# Designing an antibody Fv against a bacterial PTS EIIB protein

The target is a bacterial PTS EIIB type-2 domain-containing protein.

Target sequence: MKKLSIISVCGSGTVTSSMIANKVKDLLEDNGYSASTVEVNPAGVDALLSSGTYDIIVHTSPLLADYDLPTINSVGFLTGMGEEEFIEKLLSTAKEIAGE

Starting Fv, numbered sequentially along each chain: VH: QVQLVQSGAEVKKPGASVKVSCKASGYGSIYYAIHWVRQAPGQGLEWMGWIVIFLGNTNYAQKVQGRVTMTADTSTSTAYMDLRSLRSDDTAVYYCARTSEGGALGVWGQGTTVTVSS VL: DIVMTQTPLSLSVTPGQPASISCKSSQSLVDSRGRNRLYWYLQKPGQPPQLLIYEASNRDSGVPDRFSGSGSGTDFTLKISRVEAEDVGIYYCMQRFTEPATFGQGTKVEIK

A model of the two together, with the target as the first chain:
């Protein structure tokens, strides 16, 4: 079982934030990954990266910097528009990271 | 609306194989796991494993590892479960089920009865 | 593998009376997001299982509010506040905390 650590960048304290983190975790686990997701606002990303190791950033809020790991816009999980594109990008990225 | 439609009943002899299909329709079904669950007559439910149609990746229950192969056809949104070296205790109804909200097996096919008898 | 133990295995209920089914897991089902990975299904005679409750306490869409789930960790309960004739069948709990997914033995609910 391959492990993946995900940063979910959303507006903090919203139902949307928790929903995205849960949906991403569930989708990845449904596809055979052991996934953990943490929620953060854009200002908190640097602190997370300096204190831990992460594989993917998914975001509904604009990122404040260019980061050295894959970043994927997750707005499709909110709106339904572009949801399949987000799902395919996420799963393809996970496969690449796992060396498949 | 997500719907799973399975192939028809099968009668097989011991030592043969069976291939059951599960056609998934509805939004996004190729990205979520299609699980296979069987139920022997008068018995409970036994999980057999899953396949994701989009990636073709699988995971099999230890009890059936080595005898089962799950495959998929993305162009038809269909998952297949092939069980080999059939024994009489493989007689069961075989269900496919798709993951839904909260990780539940929320959508189930109608079931496929497989009877293994001499 | 996580063992799921249901009690009782059979239940005969007068219509309109409550019913309660217990499901105990051999280890905690709470995931890293704090969710209980526990699910309840009803299998009516001649039908595939149908989802009633996900994540221990959330009713699936279209499930009547006389069904409720509760519990956390290792001890879970499904309650039917007033049993109706259409509730007859076998109830299963299932865990998806870890693979293989495992089911309880089932609880057969009959009308008396």
């Amino acid at each position: 079982m391959k492990k993946l650590s995900i940063i979910s960048v959303c507006g903090s304290g919203t139902v949307t934030s928790s929903m995205i983190a849960n949906k991403v975790k569930d989708l990845l686990e449904d596809n055979g990954y052991s996934a953990s997701t943490v929620e953060v606002n854009p200002a908190g990303v640097d602190a997370l990266l300096s204190s831990g190791t992460y594989d993917i950033i998914v975001h509904t809020s604009p990122l404040l910097a260019d980061y050295d790991l894959p970043t994927i816009n997750s707005v499709g999980f909110l709106t339904g528009m572009g949801e399949e594109e987000f799902i395919e990008k996420l799963l393809s990225t996970a496969k690449e990271i796992a060396g498949e | 609306q997500v719907q799973l439609v399975q192939s028809g009943a099968e009668v097989k002899k011991p030592g043969a194989s069976v291939k059951v299909s599960c056609k998934a329709s509805g939004y996004g079904s190729i990205y979520y796991a299609i699980h296979w669950v069987r139920q022997a007559p008068g018995q409970g439910l036994e999980w057999m494993g899953w396949i994701v149609i989009f990636l073709g990746n699988t995971n099999y229950a230890q009890k059936v590892q080595g005898r089962v192969t799950m495959t998929a056809d993305t162009s038809t949104s269909t998952a297949y479960m092939d069980l080999r070296s059939l024994r009489s205790d493989d007689t069961a109804v075989y269900y496919c089920a798709r993951t839904s909200e909260g990780g539940a097996l929320g959508v189930w096919g109608q079931g496929t009865t497989v009877t293994v008898s001499s | 593998d996580i063992v799921m133990t249901q009690t009782p295995l059979s239940l005969s209920v007068t219509p309109g009376q409550p019913a309660s089914i217990s499901c105990k897991s051999s280890q905690s089902l709470v995931d890293s997001r704090g969710r209980n990975r526990l699910y309840w299904y009803l299998q009516k005679p001649g039908q595939p299982p149908q989802l009633l409750i996900y994540e221990a306490s959330n009713r699936d869409s279209g499930v009547p509010d006389r069904f409720s789930g509760s519990g956390s960790g290792t001890d879970f309960t499904l309650k039917i506040s007033r049993v109706e004739a259409e509730d007859v069948g076998i109830y299963y709990c299932m865990q998806r905390f870890t693979e293989p997914a495992t089911f309880g033995q089932g609880t057969k609910v009959e009308i008396k």

Every structure and binding outcome here is a computed prediction, with no experimental measurement behind it.

## Light CDR1 and heavy CDR2

What does light Ser32Asp, which adds a negative charge to CDR1, do to binding?

Result: The candidate is predicted to bind much more tightly. Serine only grazes target Lys25, whereas aspartate forms a salt bridge with it, the likely source of the gain. This design becomes the reference, on which new candidates are built and judged.

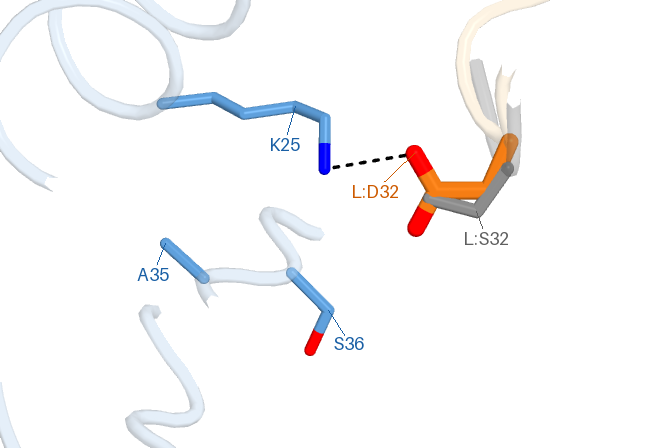
Light Ser32Asp near target Lys25, with the old side chain gray, the new one orange and target residues blue. Dashes in these pictures mark polar contacts in a single prediction; only those that persist from model to model count as bonds in the text.

Next door, how does the hydrophobic substitution light Asp31Ile fare?

Result: Predicted affinity is lower. Both side chains merely brush target Lys25, whose packing partner shifts from light Arg33 to light Asp32. Direct contacts explain little here.

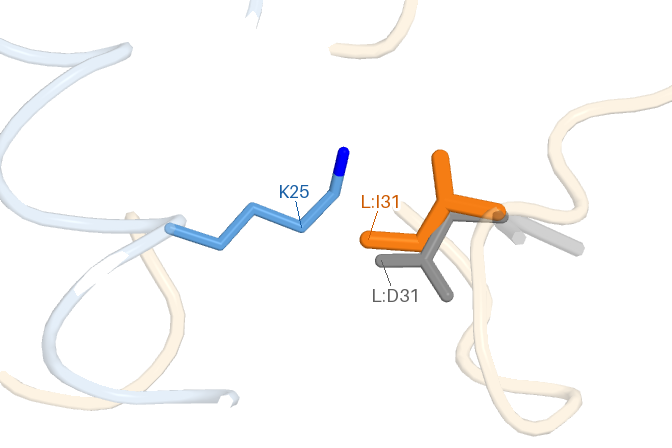
Light Asp31Ile beside target Lys25.

What if heavy Val52Thr trades a methyl group for a hydroxyl in CDR2?

Result: The substitution is predicted to be harmless. Threonine, similar in shape, rests against target Asn31 as valine does. Extra packing by heavy Leu55 brings no clear benefit, and the reference keeps valine.

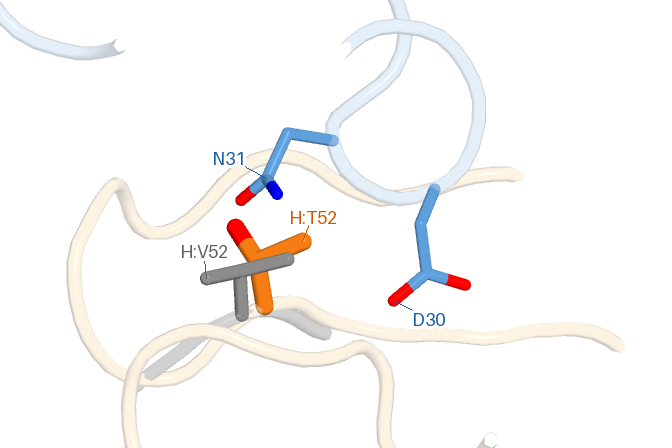
Heavy Val52Thr with target Asp30 and Asn31.

Back in CDR1, what comes of the bulky aromatic substitution light Arg35Trp?

Result: Predicted affinity is much lower. Arginine lies against target Asn22 and forms a salt bridge with target Asp26, while tryptophan only skims Asn22. Light Arg33 also switches its salt bridge from target Glu39 to Asp26.

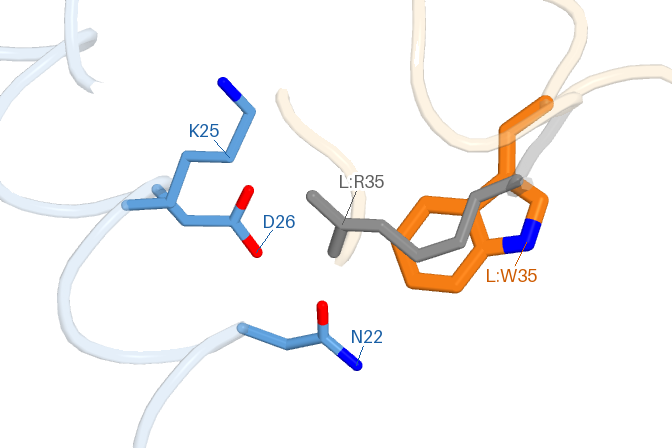
Light Arg35Trp with target Asn22, Lys25 and Asp26.

And what about light Arg35Lys at the same position?

Result: Predicted affinity is about the same, and the reference stands. Lysine makes no lasting contact, light Arg37 loses target Asp26, and light Arg33 leaves target Glu39 for Asp26 and Glu29. Positive charge near this acidic patch may matter more than any particular bridge from position 35.

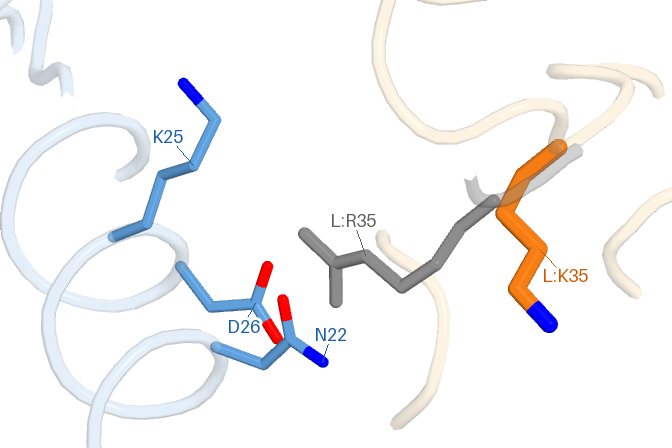
Light Arg35Lys with target Asn22, Lys25 and Asp26.

How does the same exchange play out two residues earlier, as light Arg33Lys?

Result: This candidate is predicted to bind much more weakly. Arginine hydrogen-bonds to target Ser18 and Asn22 and pairs with Glu39. Lysine gives these up, staying against target Lys25 and bonding to Thr37. Its single amine apparently cannot replace the broad guanidinium group.

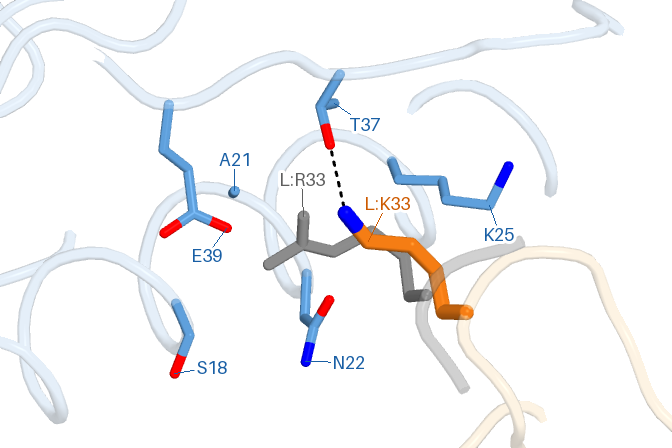
Light Arg33Lys among target Ser18, Asn22, Lys25, Thr37 and Glu39.

What happens with the small, polar side chain of light Arg35Ser?

Result: It is predicted to be very harmful. Serine holds no stable contact, and the salt bridges of light Arg33 and Arg37 vanish too. Like tryptophan, it removes the charge that lysine preserves, which supports an electrostatic explanation.

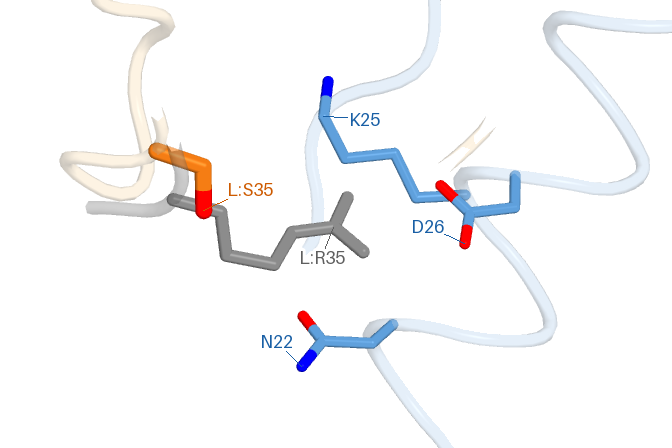
Light Arg35Ser with target Asn22, Lys25 and Asp26.

In CDR2, what is the effect of shortening a polar side chain with heavy Asn57Ser?

Result: Predicted affinity is lower. Asparagine hydrogen-bonds to the backbone of target Asn31. Serine hardly reaches that residue and is probably too short to make the bond.

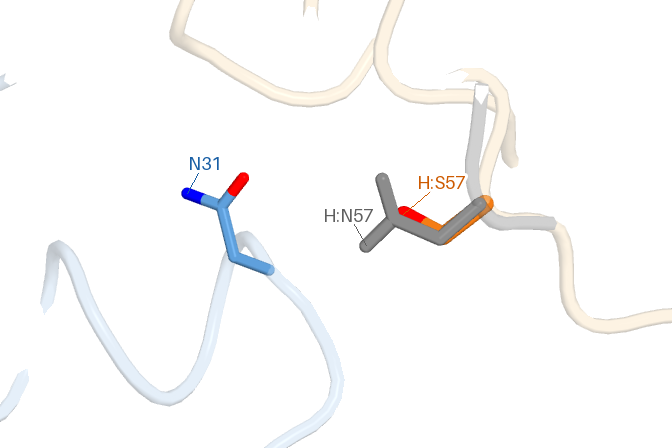
Heavy Asn57Ser beside target Asn31.

What if heavy Tyr27Phe and light Arg33Lys change both CDR1 loops together?

Result: The pair is predicted to bind more weakly than the reference. Phenylalanine keeps tyrosine's contact with target Glu84 and adds Glu83. Lysine pairs with target Glu39 this time but still lacks arginine's bonds to Ser18 and Asn22. That retained bridge may soften the loss, though phenylalanine is not tested alone.

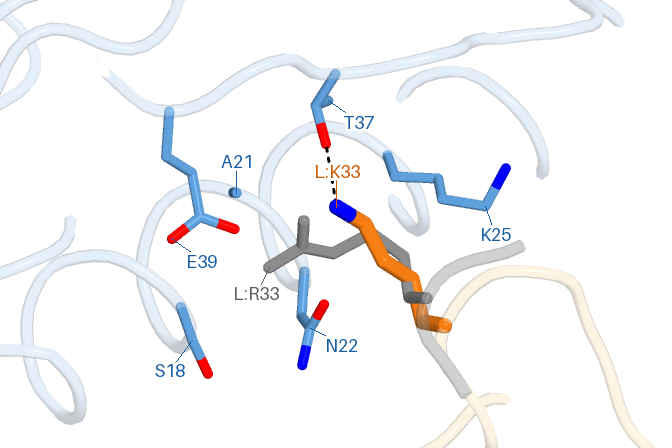
Light Arg33Lys, one of the paired substitutions, near target Asn22, Thr37 and Glu39.

## Light CDR1 opposite target Lys25 and Asp26

How does light Arg37Leu, exchanging a charged side chain for an aliphatic one, affect binding?

Result: The substitution is predicted to be harmful. Arginine's salt bridge to target Asp26 disappears, and leucine finds no regular partner. New contacts from light Arg33 to target Asn22 and Thr37 evidently do not compensate.

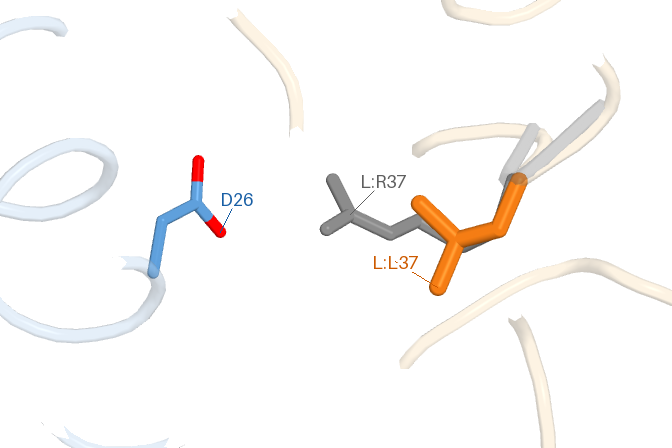
Light Arg37Leu with target Asp26.

What follows when light Asp32Asn turns a carboxylate into an amide?

Result: Predicted affinity is much lower. Neutral asparagine cannot reproduce the salt bridge to target Lys25, a plausible cause. However, this complex cannot be modelled reliably, so its contacts are unknown.

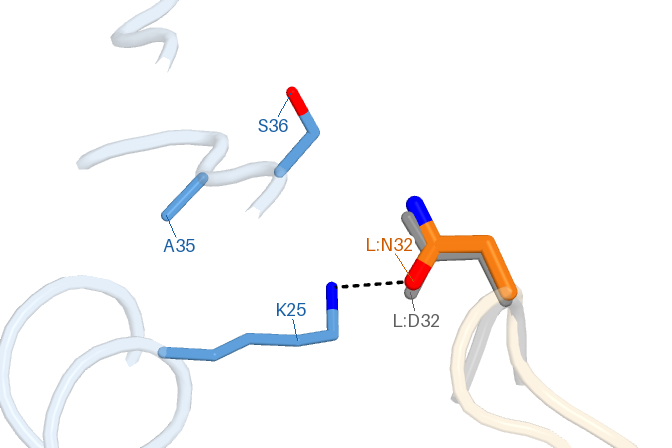
Light Asp32Asn with target Lys25, Ala35 and Ser36.

And the same chemical change one position back, light Asp31Asn?

Result: The candidate is predicted to bind much more weakly. Only a glancing contact with target Lys25 is lost directly, but light Arg33 loses its bonds to target Asn22 and Glu39 and sits near the positive Lys25. Since isoleucine also lowers predicted affinity, light Asp31 may help balance the charge of this arginine-rich loop.

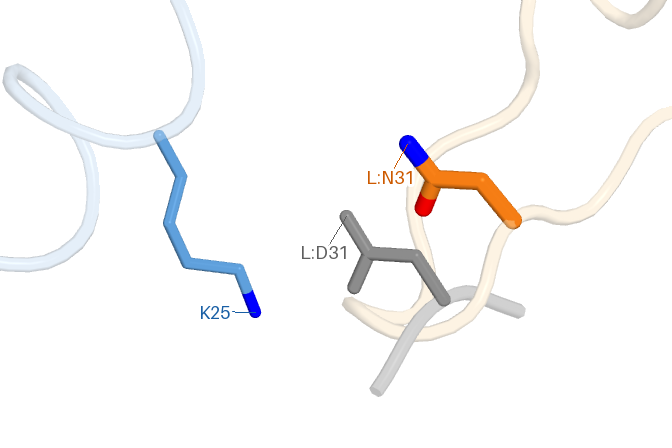
Light Asp31Asn with target Lys25.

## Heavy CDR1 and CDR3 against the target helices

What do heavy Gly28Leu and heavy Ala33Gly do together, adding one CDR1 side chain and removing another?

Result: Predicted affinity is higher, and both enter the reference. Where glycine scarcely meets target Glu84, leucine lies against Glu83, Glu84 and Ile87. Heavy Gly33 loses alanine's packing against target Asp30 but keeps the backbone hydrogen bond, and heavy Tyr31 gains a bond to target Glu84. The added packing may help, but neither substitution can be credited separately.

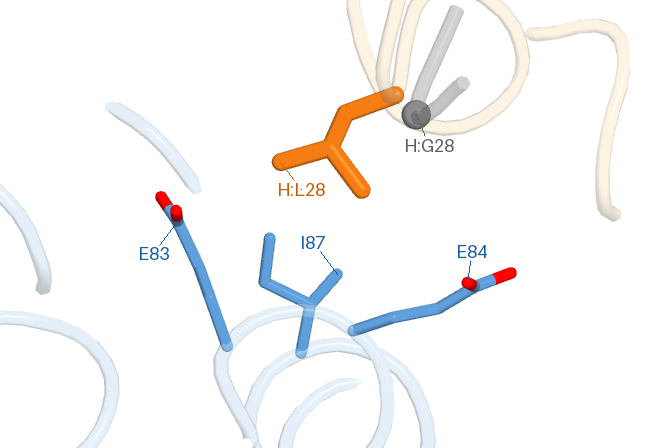
Heavy Gly28Leu with target Glu83, Glu84 and Ile87.

In CDR3, what comes of adding bulk with heavy Gly103Leu?

Result: This candidate is predicted to bind more tightly and becomes the reference. Glycine makes only marginal contact with target Asp26, while leucine settles against both Asp26 and Asp30. These lie about one helical turn apart, and leucine probably fills spare space beside them.

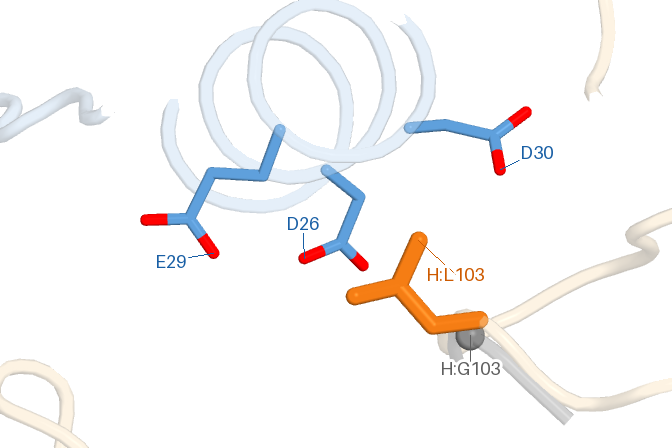
Heavy Gly103Leu with target Asp26, Glu29 and Asp30.

## The CDR1 loops and heavy CDR3

How does the imidazole ring of light Asp32His fare in CDR1?

Result: It is predicted to be very harmful. Histidine touches target Lys25 and Ser36 and hydrogen-bonds to the Thr37 backbone, but the salt bridge is gone. Together with serine and asparagine, it suggests that negative charge is what counts here.

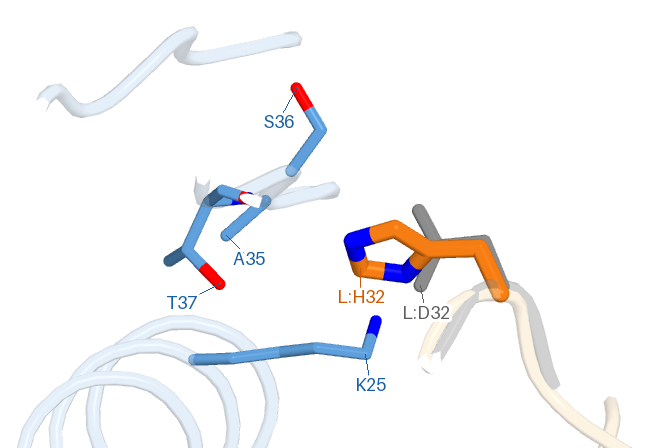
Light Asp32His with target Lys25, Ser36 and Thr37.

What about heavy Thr99Lys in CDR3 combined with light Arg33Tyr in CDR1?

Result: Predicted affinity is much lower. Threonine packs and hydrogen-bonds with target Asp30, which lysine hardly engages despite its opposite charge. Tyrosine keeps arginine's bonds to target Thr37 but loses the Asn22 hydrogen bond and Glu39 salt bridge. Either substitution, or both, could be responsible.

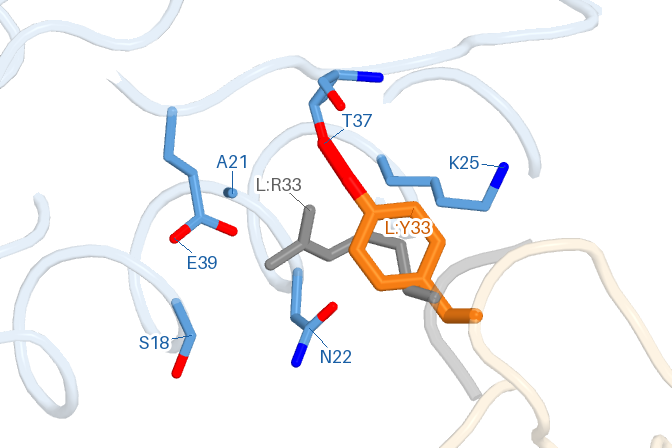
Light Arg33Tyr among target Asn22, Lys25, Thr37 and Glu39.

What happens when heavy Tyr32Glu accompanies light Arg35Lys, one in each CDR1?

Result: The pair is predicted to bind much more weakly. In the reference, the tyrosine covers target Leu27 and the arginine pairs with target Asp26, but the candidate has no dependable binding geometry to compare. Since the lysine alone is predicted to be harmless in an earlier reference, suspicion falls on placing glutamate by a hydrophobic residue on an acidic surface.

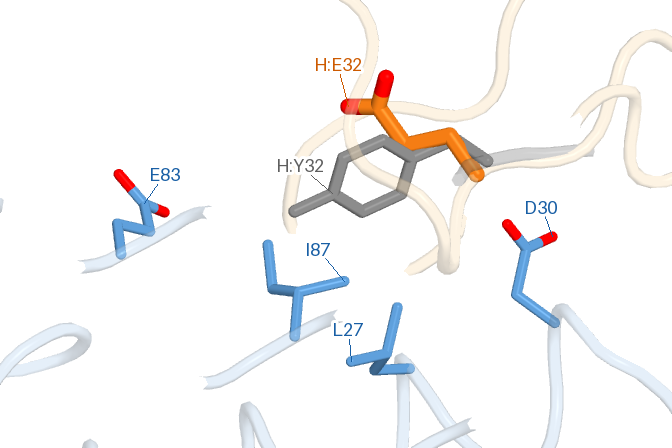
Heavy Tyr32Glu, laid onto the earlier design's pose, with target Leu27, Asp30, Glu83 and Ile87.

How do light Arg33Lys and light Arg35Gly behave together in one loop?

Result: Predicted affinity is lower. Lysine retains the links to target Thr37 and Glu39 but loses Ala21 and Asn22, while glycine gives up target Asn22 and Asp26. Light Arg37 gains a bridge to target Glu29, which may cushion the loss. The two substitutions' shares cannot be separated.

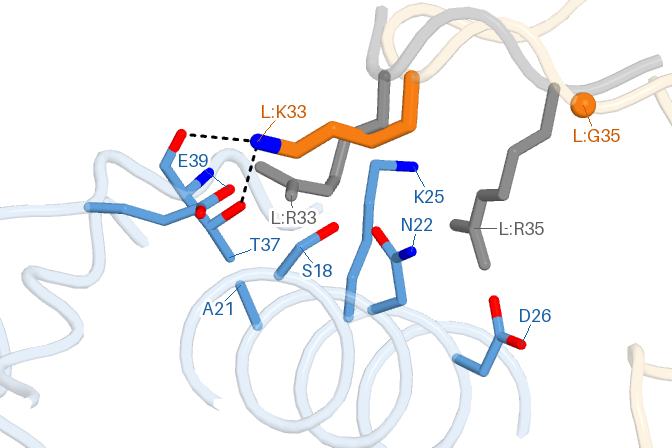
Light Arg33Lys and Arg35Gly with target Asn22, Asp26, Thr37 and Glu39.

## The whole interface

The best design carries light Ser32Asp with heavy Gly28Leu, Ala33Gly and Gly103Leu. It is predicted to bind much more tightly than the starting Fv, and its interface is modelled with confidence.

Final sequence: VH: QVQLVQSGAEVKKPGASVKVSCKASGYLSIYYGIHWVRQAPGQGLEWMGWIVIFLGNTNYAQKVQGRVTMTADTSTSTAYMDLRSLRSDDTAVYYCARTSEGLALGVWGQGTTVTVSS VL: DIVMTQTPLSLSVTPGQPASISCKSSQSLVDDRGRNRLYWYLQKPGQPPQLLIYEASNRDSGVPDRFSGSGSGTDFTLKISRVEAEDVGIYYCMQRFTEPATFGQGTKVEIK

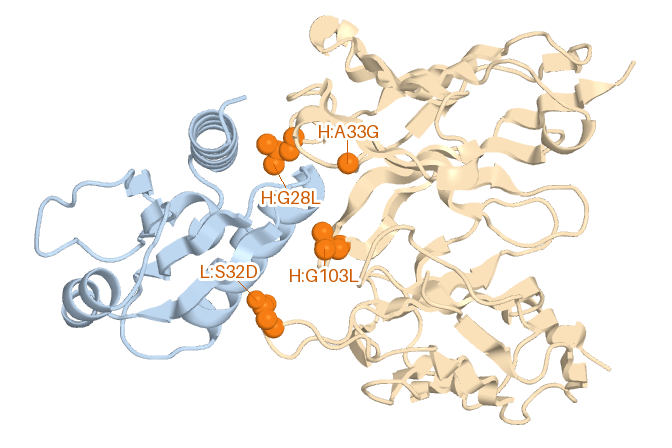
The whole final complex, with the target pale blue, the binder pale orange and side chains that differ from the start as orange spheres.

What, then, does this target want? In light CDR1, the predictions favor matched charges: Asp32 facing target Lys25, Arg33 spanning target Asn22, Thr37 and Glu39, and Arg37 facing target Asp26. Light position 35 accepts arginine or lysine, and light position 31 prefers aspartate despite making little contact.

On the heavy chain, they favor Leu103 against target Asp26 and Asp30, Leu28 and Gly33 as a pair, and Asn57 reaching the target Asn31 backbone. Heavy position 52 tolerates valine or threonine. Heavy Tyr32 and Thr99 seem worth keeping, although the evidence comes only from paired substitutions. Heavy Tyr31, Trp50 and Phe54 and light Arg96 also line the modelled interface but are untested.

The predictions argue against neutralizing these light CDR1 charges, replacing light Arg33 even with lysine, or shortening heavy Asn57. They favor adding packing where there is room while leaving the charge pairs intact.